The most distinctive residue of this site on MOCS2A, from the spider Caerostris, was a loop glutamate that the starting nanobody met with CDR1, CDR2 and its framework at once. Beside it lay a helical patch of leucines and a phenylalanine, edged with charged residues.

Target sequence: MQDDKVCVKLLFFAKARELMEKHEMETLFPPGPYNLRSLLLQIFKVCENLQPIAENIILAINEDYIDKMKKIILKDGDEIAVIPPLSGG

Starting nanobody: QVQLAETGGGLVQPGGARTLSCAASESISSFVILGWYRQAPGKPRELVAEILGGSDIDYGDSLKGRFTISRDNAANTVNLQMNNLAPEDTALYYCNAIRFPSSEEVDYWGQGTQVTVSS

Backbone model:
Amino acid sequence: MQDDKVCVKLLFFAKARELMEKHEMETLFPPGPYNLRSLLLQIFKVCENLQPIAENIILAINEDYIDKMKKIILKDGDEIAVIPPLSGG
Amino acid sequence: QVQLAETGGGLVQPGGARTLSCAASESISSFVILGWYRQAPGKPRELVAEILGGSDIDYGDSLKGRFTISRDNAANTVNLQMNNLAPEDTALYYCNAIRFPSSEEVDYWGQGTQVTVSS
Repeated sequence: MQDDKVCVKLLFFAKARELMEKHEMETLFPPGPYNLRSLLLQIFKVCENLQPIAENIILAINEDYIDKMKKIILKDGDEIAVIPPLSGG
Repeated sequence: QVQLAETGGGLVQPGGARTLSCAASESISSFVILGWYRQAPGKPRELVAEILGGSDIDYGDSLKGRFTISRDNAANTVNLQMNNLAPEDTALYYCNAIRFPSSEEVDYWGQGTQVTVSS
């Protein structure tokens, strides 16, 4: 029996990029499906350096798929943006 | 070692309101999930409300509109505003927080605060 993981690309913006010290990261996630809760938990499991801003993180998938996020089916090559809120501006 | 301490419980008249507060021994900004659960005698523990990351809030069934969860970073607390309380809301209310201090999920629980709604 094979473990079918999904290869995703995490994109780090603003403070998240500073804390991760990189713009992006390819990683393997367990097969889904996900909801926002389980996706957040998986991201922070892989990206422990993000903990100081955990309360501020907003996620986007492939830019156009942020609606509701009740059920998320990840595919190889999906991009998950890790976005803290920007100040004022 | 994170400690969570709930306050604000007590006896409440039907139709009344009450705010519960959960103080954390470390910054609440580091937790991925912050929430409130409750357990009535003889029933399983159930979700009341939780804050997911920076934007979303989930409420337990039929509690949205009466109960509101919020965080107060200045006070370092997670608060639960409860309105229009009924005897069915009588329970021990627990604060819950989740983070990954070493890439391992750790769930923290308070000891709970009792809310009793007179019948």

All structures and outcomes here came from computer prediction, and none from experiment. Residues are numbered sequentially along each chain, without an antibody numbering scheme. The glutamate was the target's Glu55, and the patch comprised its Leu36, Leu40, Leu41 and Phe44. Every mutation was made in the binder, and each design was compared with its parent, the best design up to that point.

## Design 1: positions 29 and 53

Leucine in place of Ser29, with phenylalanine in place of Gly53, gave a far poorer predicted binder. In CDR1, Ser29 had made backbone hydrogen bonds to the target's Ala54 and Glu55, while Gly53 in CDR2 grazed that loop and Leu40. No reliable pose emerged. Crowding was plausible, but neither mutation could be blamed alone.

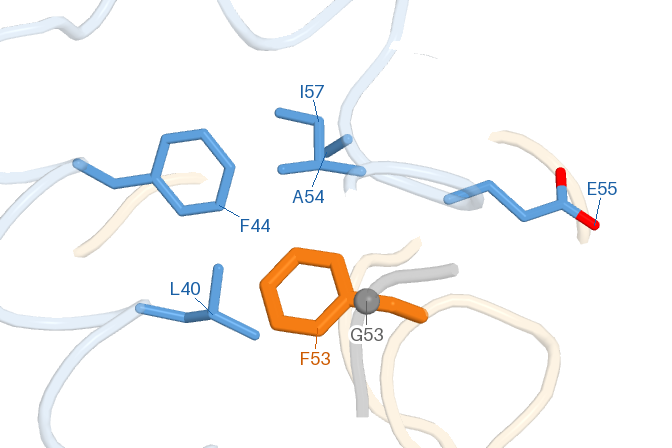
Phenylalanine (orange) in place of Gly53 (gray), with target Leu40, Phe44, Ala54, Glu55 and Ile57 (blue). Only one of the repeated predictions is pictured each time, with dashes for its possible hydrogen bonds; the text counts only contacts that most of the models share.

## Design 2: positions 54 and 98

With tyrosine in place of Gly54 and phenylalanine in place of Ile98, predicted affinity fell sharply. Gly54 in CDR2 had hydrogen-bonded, backbone to backbone, with the target's Glu55 and Ile57, whereas Ile98 in CDR3 only brushed Arg37 and Leu41. The complex became uncertain, perhaps because a ring could not fit between closely paired backbones.

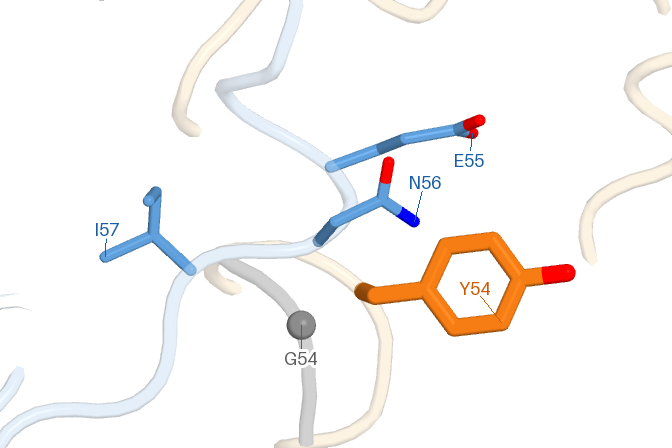
Tyrosine in place of Gly54, overlaid on the parent's pose, near target Glu55, Asn56 and Ile57.

## Design 3: position 103

Asparagine in place of Ser103 was predicted to be harmless. This CDR3 residue kept its backbone hydrogen bond to the target's Glu48 and traded a side-chain bond for packing against it. The serine hydroxyl therefore seemed dispensable, though the parent was retained.

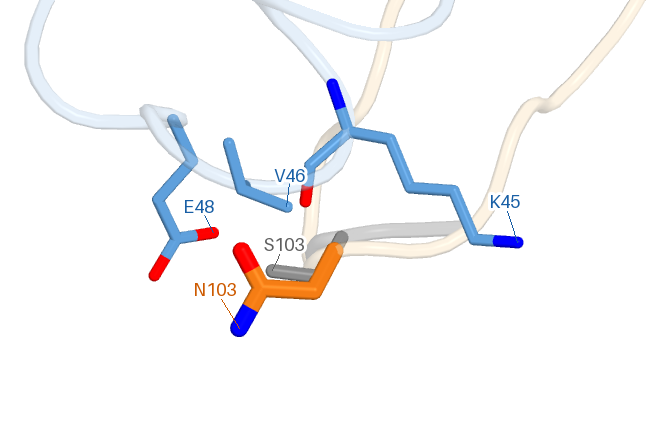
Asparagine in place of Ser103, beside target Lys45, Val46 and Glu48.

## Design 4: positions 54 and 98

The calculation strongly disfavored phenylalanine in place of Gly54 combined with glutamine in place of Ile98. Again the binder could not be placed with confidence. An aromatic ring at the backbone pairing was the shared suspect, but position 98 had also changed both times.

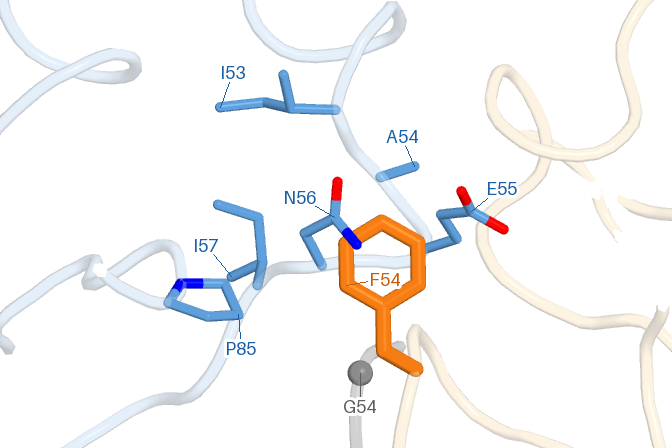
Phenylalanine in place of Gly54, overlaid on the parent's pose, near target Ala54, Glu55, Asn56 and Ile57.

## Design 5: position 54

Alanine in place of Gly54 reduced predicted binding. One added methyl group was enough to leave the pose in doubt. Glycine takes minimal space and adopts backbone angles that strain other residues, and either property might have helped it pair with the target's loop.

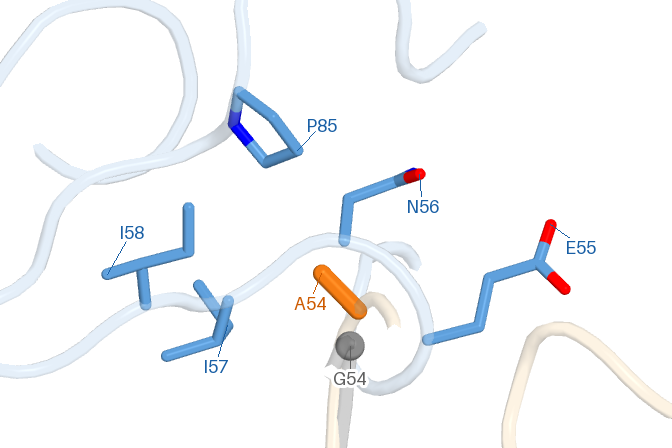
Alanine in place of Gly54, near target Glu55, Asn56, Ile57 and Ile58.

## Design 6: position 54

Glutamate in place of Gly54 was predicted to be very harmful. No dependable pose remained. Besides giving up glycine's compactness, the mutation may have brought an unwelcome negative charge near the target's Glu55.

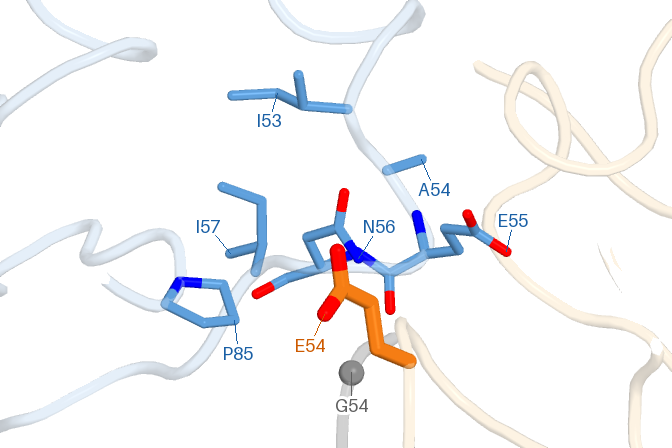
Glutamate in place of Gly54, overlaid on the parent's pose, near target Ala54, Glu55, Asn56 and Ile57.

## Design 7: position 33

Tyrosine in place of Ile33 made a much poorer predicted binder. The CDR1 isoleucine had packed against the target's Arg37 and Leu41, and without it the binder found no convincing position. A long, flat ring probably fitted badly where a compact aliphatic group had sat.

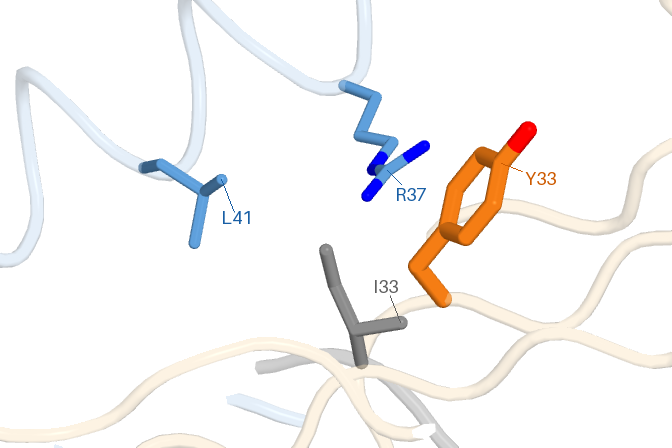
Tyrosine in place of Ile33, facing target Arg37 and Leu41.

## Design 8: position 53

Alanine in place of Gly53 raised predicted affinity greatly, and this design became the parent. Where glycine had hardly reached the target, alanine packed against its Leu40, Phe44 and Ala54, apparently filling a small hydrophobic hollow.

Neighboring binder residues adjusted too. Leu52 gained packing on the target's Leu40, Glu50 packed against Arg37, and Gly54 formed a backbone hydrogen bond with Ala54. Meanwhile Val32 lost its packing on Leu40, and Ser29 its hold on Glu55. The same methyl group had thus produced opposite outcomes at adjacent glycines.

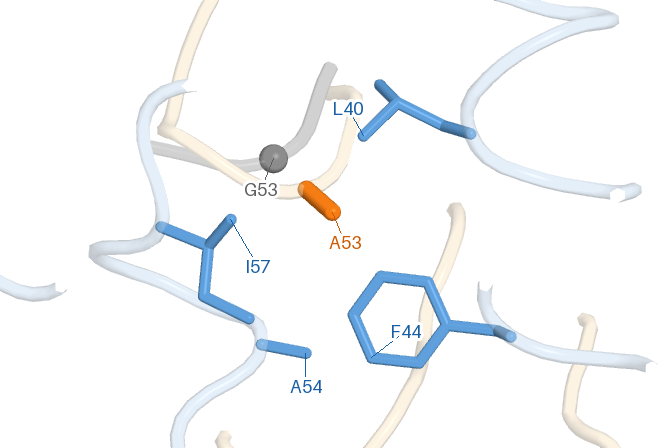
Alanine in place of Gly53, among target Leu40, Phe44, Ala54 and Ile57.

## Design 9: position 100

Predicted binding was greatly reduced by methionine in place of Phe100. Both CDR3 residues packed on the target's Leu41, Phe44 and Lys45 and made a backbone hydrogen bond to Gln51, so the contacts did not explain the loss. A rigid aromatic face may have covered this surface better than a flexible chain.

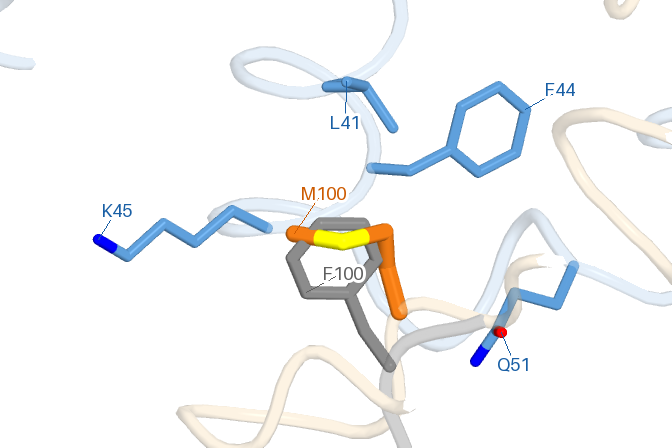
Methionine in place of Phe100, against target Leu41, Phe44, Lys45 and Gln51.

## Design 10: position 30

Valine in place of Ser30 was strongly disfavored by the calculation. Serine in CDR1 had lightly touched the target's Gln51 and Ala54. Valine also grazed Pro52, and the binder's Gly54 gained a backbone bond to the target's Ile57. These small shifts left the drop unexplained.

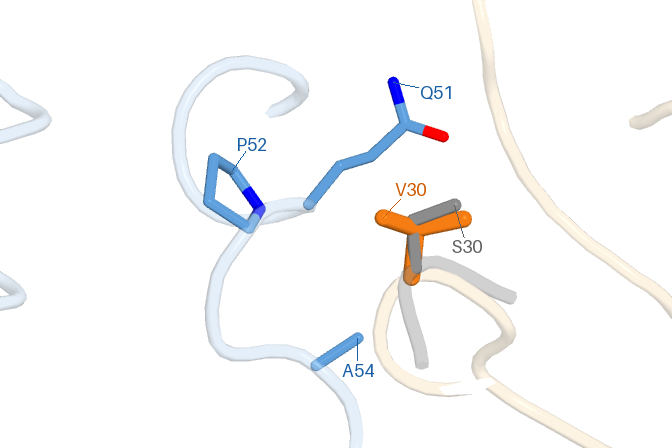
Valine in place of Ser30, near target Gln51, Pro52 and Ala54.

## Design 11: position 32

With alanine in place of Val32, predicted affinity fell steeply. This CDR1 valine had rested on the target's Phe44, and trimming it left no trustworthy pose. The shorter side chain probably opened a gap over the hydrophobic patch.

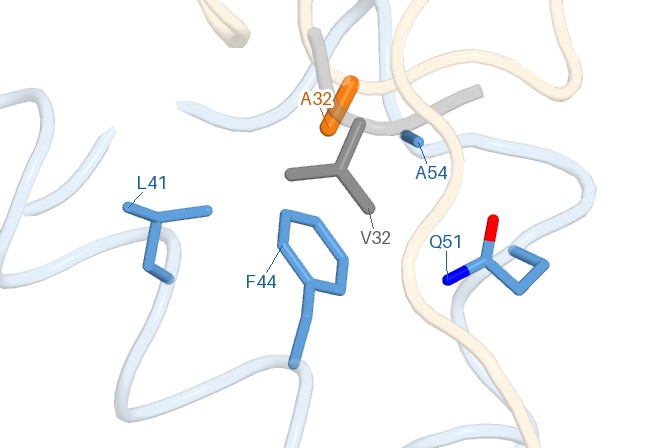
Alanine in place of Val32, near target Leu41, Phe44, Gln51 and Ala54.

## Design 12: position 99

Serine in place of Arg99 gave a better predicted binder, which became the parent. Either CDR3 residue made only glancing contact with the target's Gln51. Elsewhere, the binder's Ser29 regained its backbone bond to the target's Glu55, while Ser55 lost one. The benefit may have been indirect, since the contacts offered no clear cause.

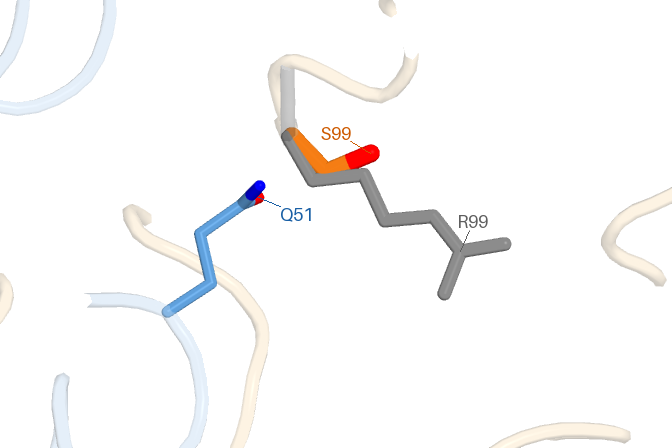
Serine in place of Arg99, near target Gln51.

## Design 13: position 52

The calculation found glutamate in place of Leu52 severely harmful. Leucine in CDR2 had packed on the target's Leu36, Arg37 and Leu40, whereas the mutant had no credible pose. Burying a carboxylate against leucines likely cost more than the nearby arginine could repay.

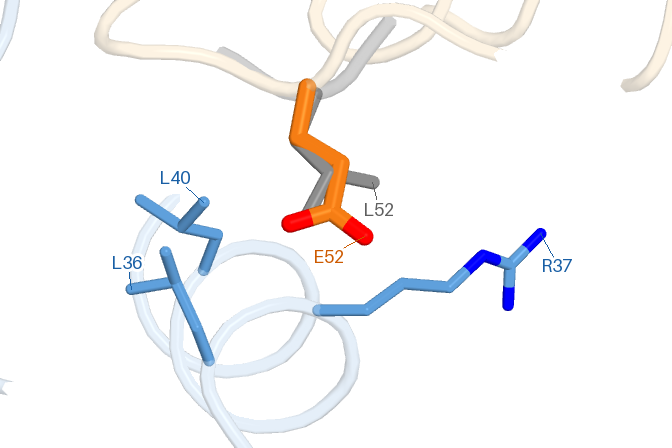
Glutamate in place of Leu52, facing target Leu36, Arg37 and Leu40.

## Design 14: position 29

Leucine in place of Ser29, now alone, lowered predicted affinity. The backbone hydrogen bond to the target's Glu55 disappeared, and leucine merely skimmed Gln51, Pro52 and Glu55. A side chain can disturb a backbone bond by shifting its loop, as may have happened here.

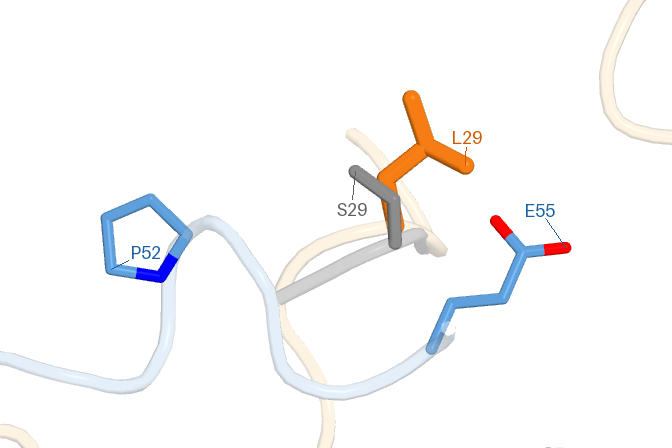
Leucine in place of Ser29, beside target Pro52 and Glu55.

## Design 15: positions 29 and 57

Methionine in place of Ser29, together with phenylalanine in place of Ile57, greatly reduced predicted binding. The original residues had made backbone hydrogen bonds to the target, Ser29 to Glu55 and Ile57 in CDR2 to Lys68. The mutant's pose was unreliable, and the two effects could not be separated.

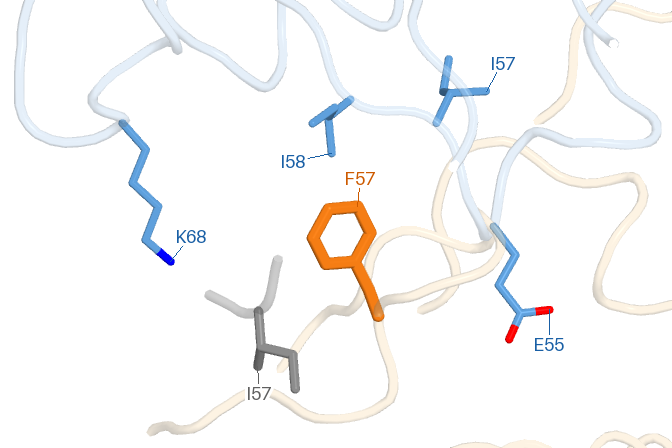
Phenylalanine in place of binder Ile57, overlaid on the parent's pose, near target Glu55, Ile57, Ile58 and Lys68.

## Design 16: position 33

Lysine in place of Ile33 yielded a far poorer predicted binder. No confident arrangement replaced the packing on the target's Arg37 and Leu41. Repulsion from the arginine may have contributed, but neutral tyrosine had also been disfavored, suggesting that isoleucine's shape and hydrophobicity mattered.

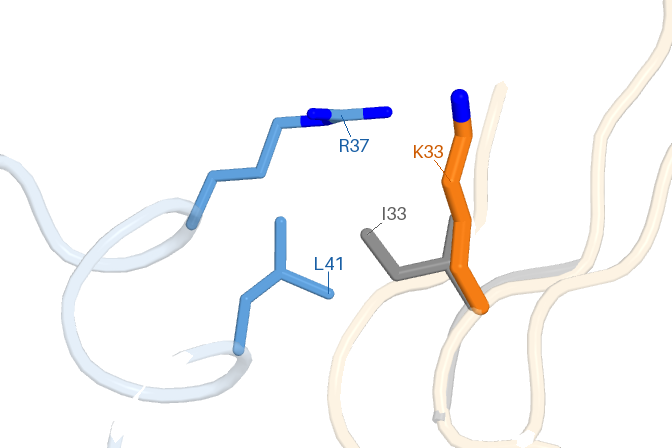
Lysine in place of Ile33, overlaid on the parent's pose, facing target Arg37 and Leu41.

## Design 17: position 55

Asparagine in place of Ser55 left predicted binding essentially unchanged. The CDR2 serine's hydrogen bond to the backbone of the target's Glu55 gave way to faint contact with Glu55 and Asn56. A new salt bridge between the binder's Asp56 and the target's Lys68 perhaps compensated. The mutation was not kept.

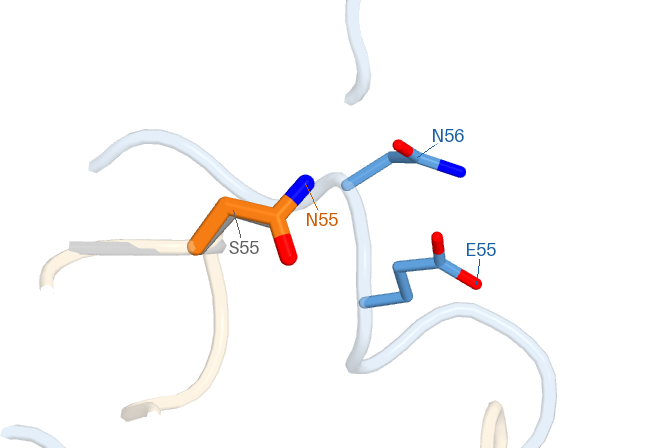
Asparagine in place of Ser55, beside target Glu55 and Asn56.

## Design 18: positions 101 and 107

Arginine in place of Pro101, with asparagine in place of Asp107, was predicted to be helpful, and both were carried forward. Proline had brushed the target's Glu48 and Gln51, arginine brushed only Glu48, and position 107 made no steady contact in either form.

Nearby in CDR3, Ser102 and Ser103 gained backbone hydrogen bonds to the target's Glu48 and Lys45, respectively. The loop may have settled better, or its more positive charge may have suited Glu48, but neither mutation was tested alone.

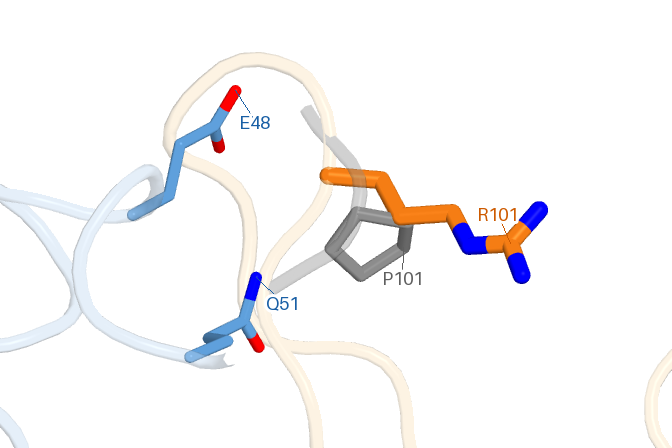
Arginine in place of Pro101, near target Glu48 and Gln51.

## Design 19: position 54

Asparagine in place of Gly54 was disfavored by the calculation. Glycine's backbone bonds to the target's Ala54 and Glu55 were replaced by weak touches on the loop, Leu36 and Leu40. The binder's Ala53 now bonded to the backbone of the target's Asn56 and Ile57, and Ser55 switched from Glu55 to Asn56. The pairing seemed to have slipped to accommodate a side chain.

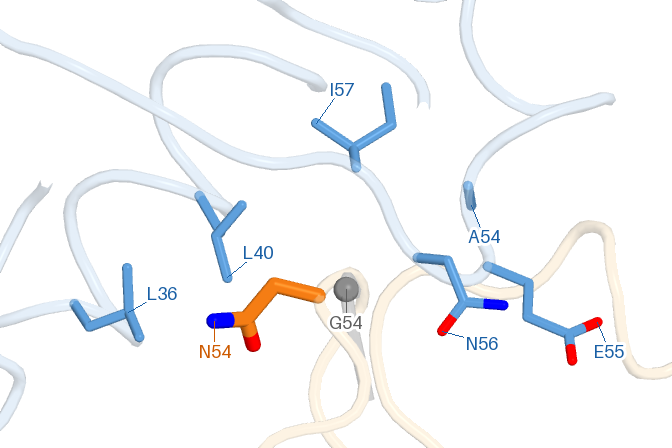
Asparagine in place of Gly54, among target Leu36, Leu40, Ala54, Glu55, Asn56 and Ile57.

## What the target wanted

Design 18 was the best overall, a far better predicted binder than the start, with a confidently modelled interface. It carried alanine in place of Gly53, serine in place of Arg99, arginine in place of Pro101 and asparagine in place of Asp107.

Final nanobody: QVQLAETGGGLVQPGGARTLSCAASESISSFVILGWYRQAPGKPRELVAEILAGSDIDYGDSLKGRFTISRDNAANTVNLQMNNLAPEDTALYYCNAISFRSSEEVNYWGQGTQVTVSS

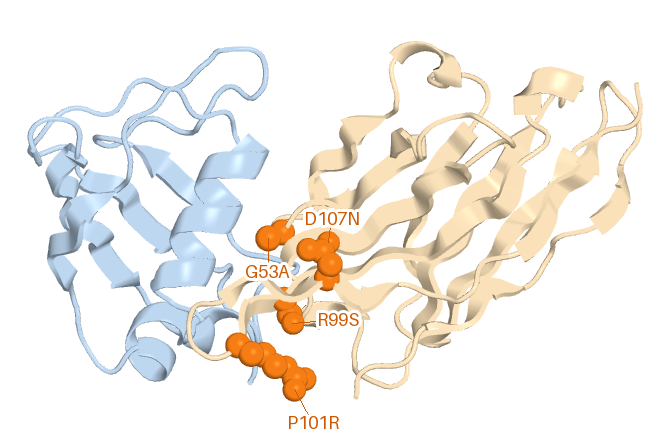
The final complex, with the target pale blue, the binder pale orange and side chains differing from the start as orange spheres.

Over the target's hydrophobic patch, the predictions favored closely fitted nonpolar side chains: the binder's Val32, Ile33, Leu52, Ala53 and aromatic Phe100. Along the target's Ala54 and Glu55, they favored backbone pairing, with glycine at binder position 54 and small serines at 29 and 30. Positions 55 and 103 tolerated asparagine.

Polar contacts surrounded this core. The binder's Arg71 and Asn73 held the target's Glu55, Glu50 paired with Arg37, and Asp58 with Lys68, although none of these was tested by mutation. The CDR3 backbone bonded to the target's Lys45, Glu48 and Gln51.

The predictions argued against any tested side chain at binder position 54, added bulk at 29 or 30, charge at 33 or 52, tyrosine at 33, shrinking Val32 and giving up the ring of Phe100.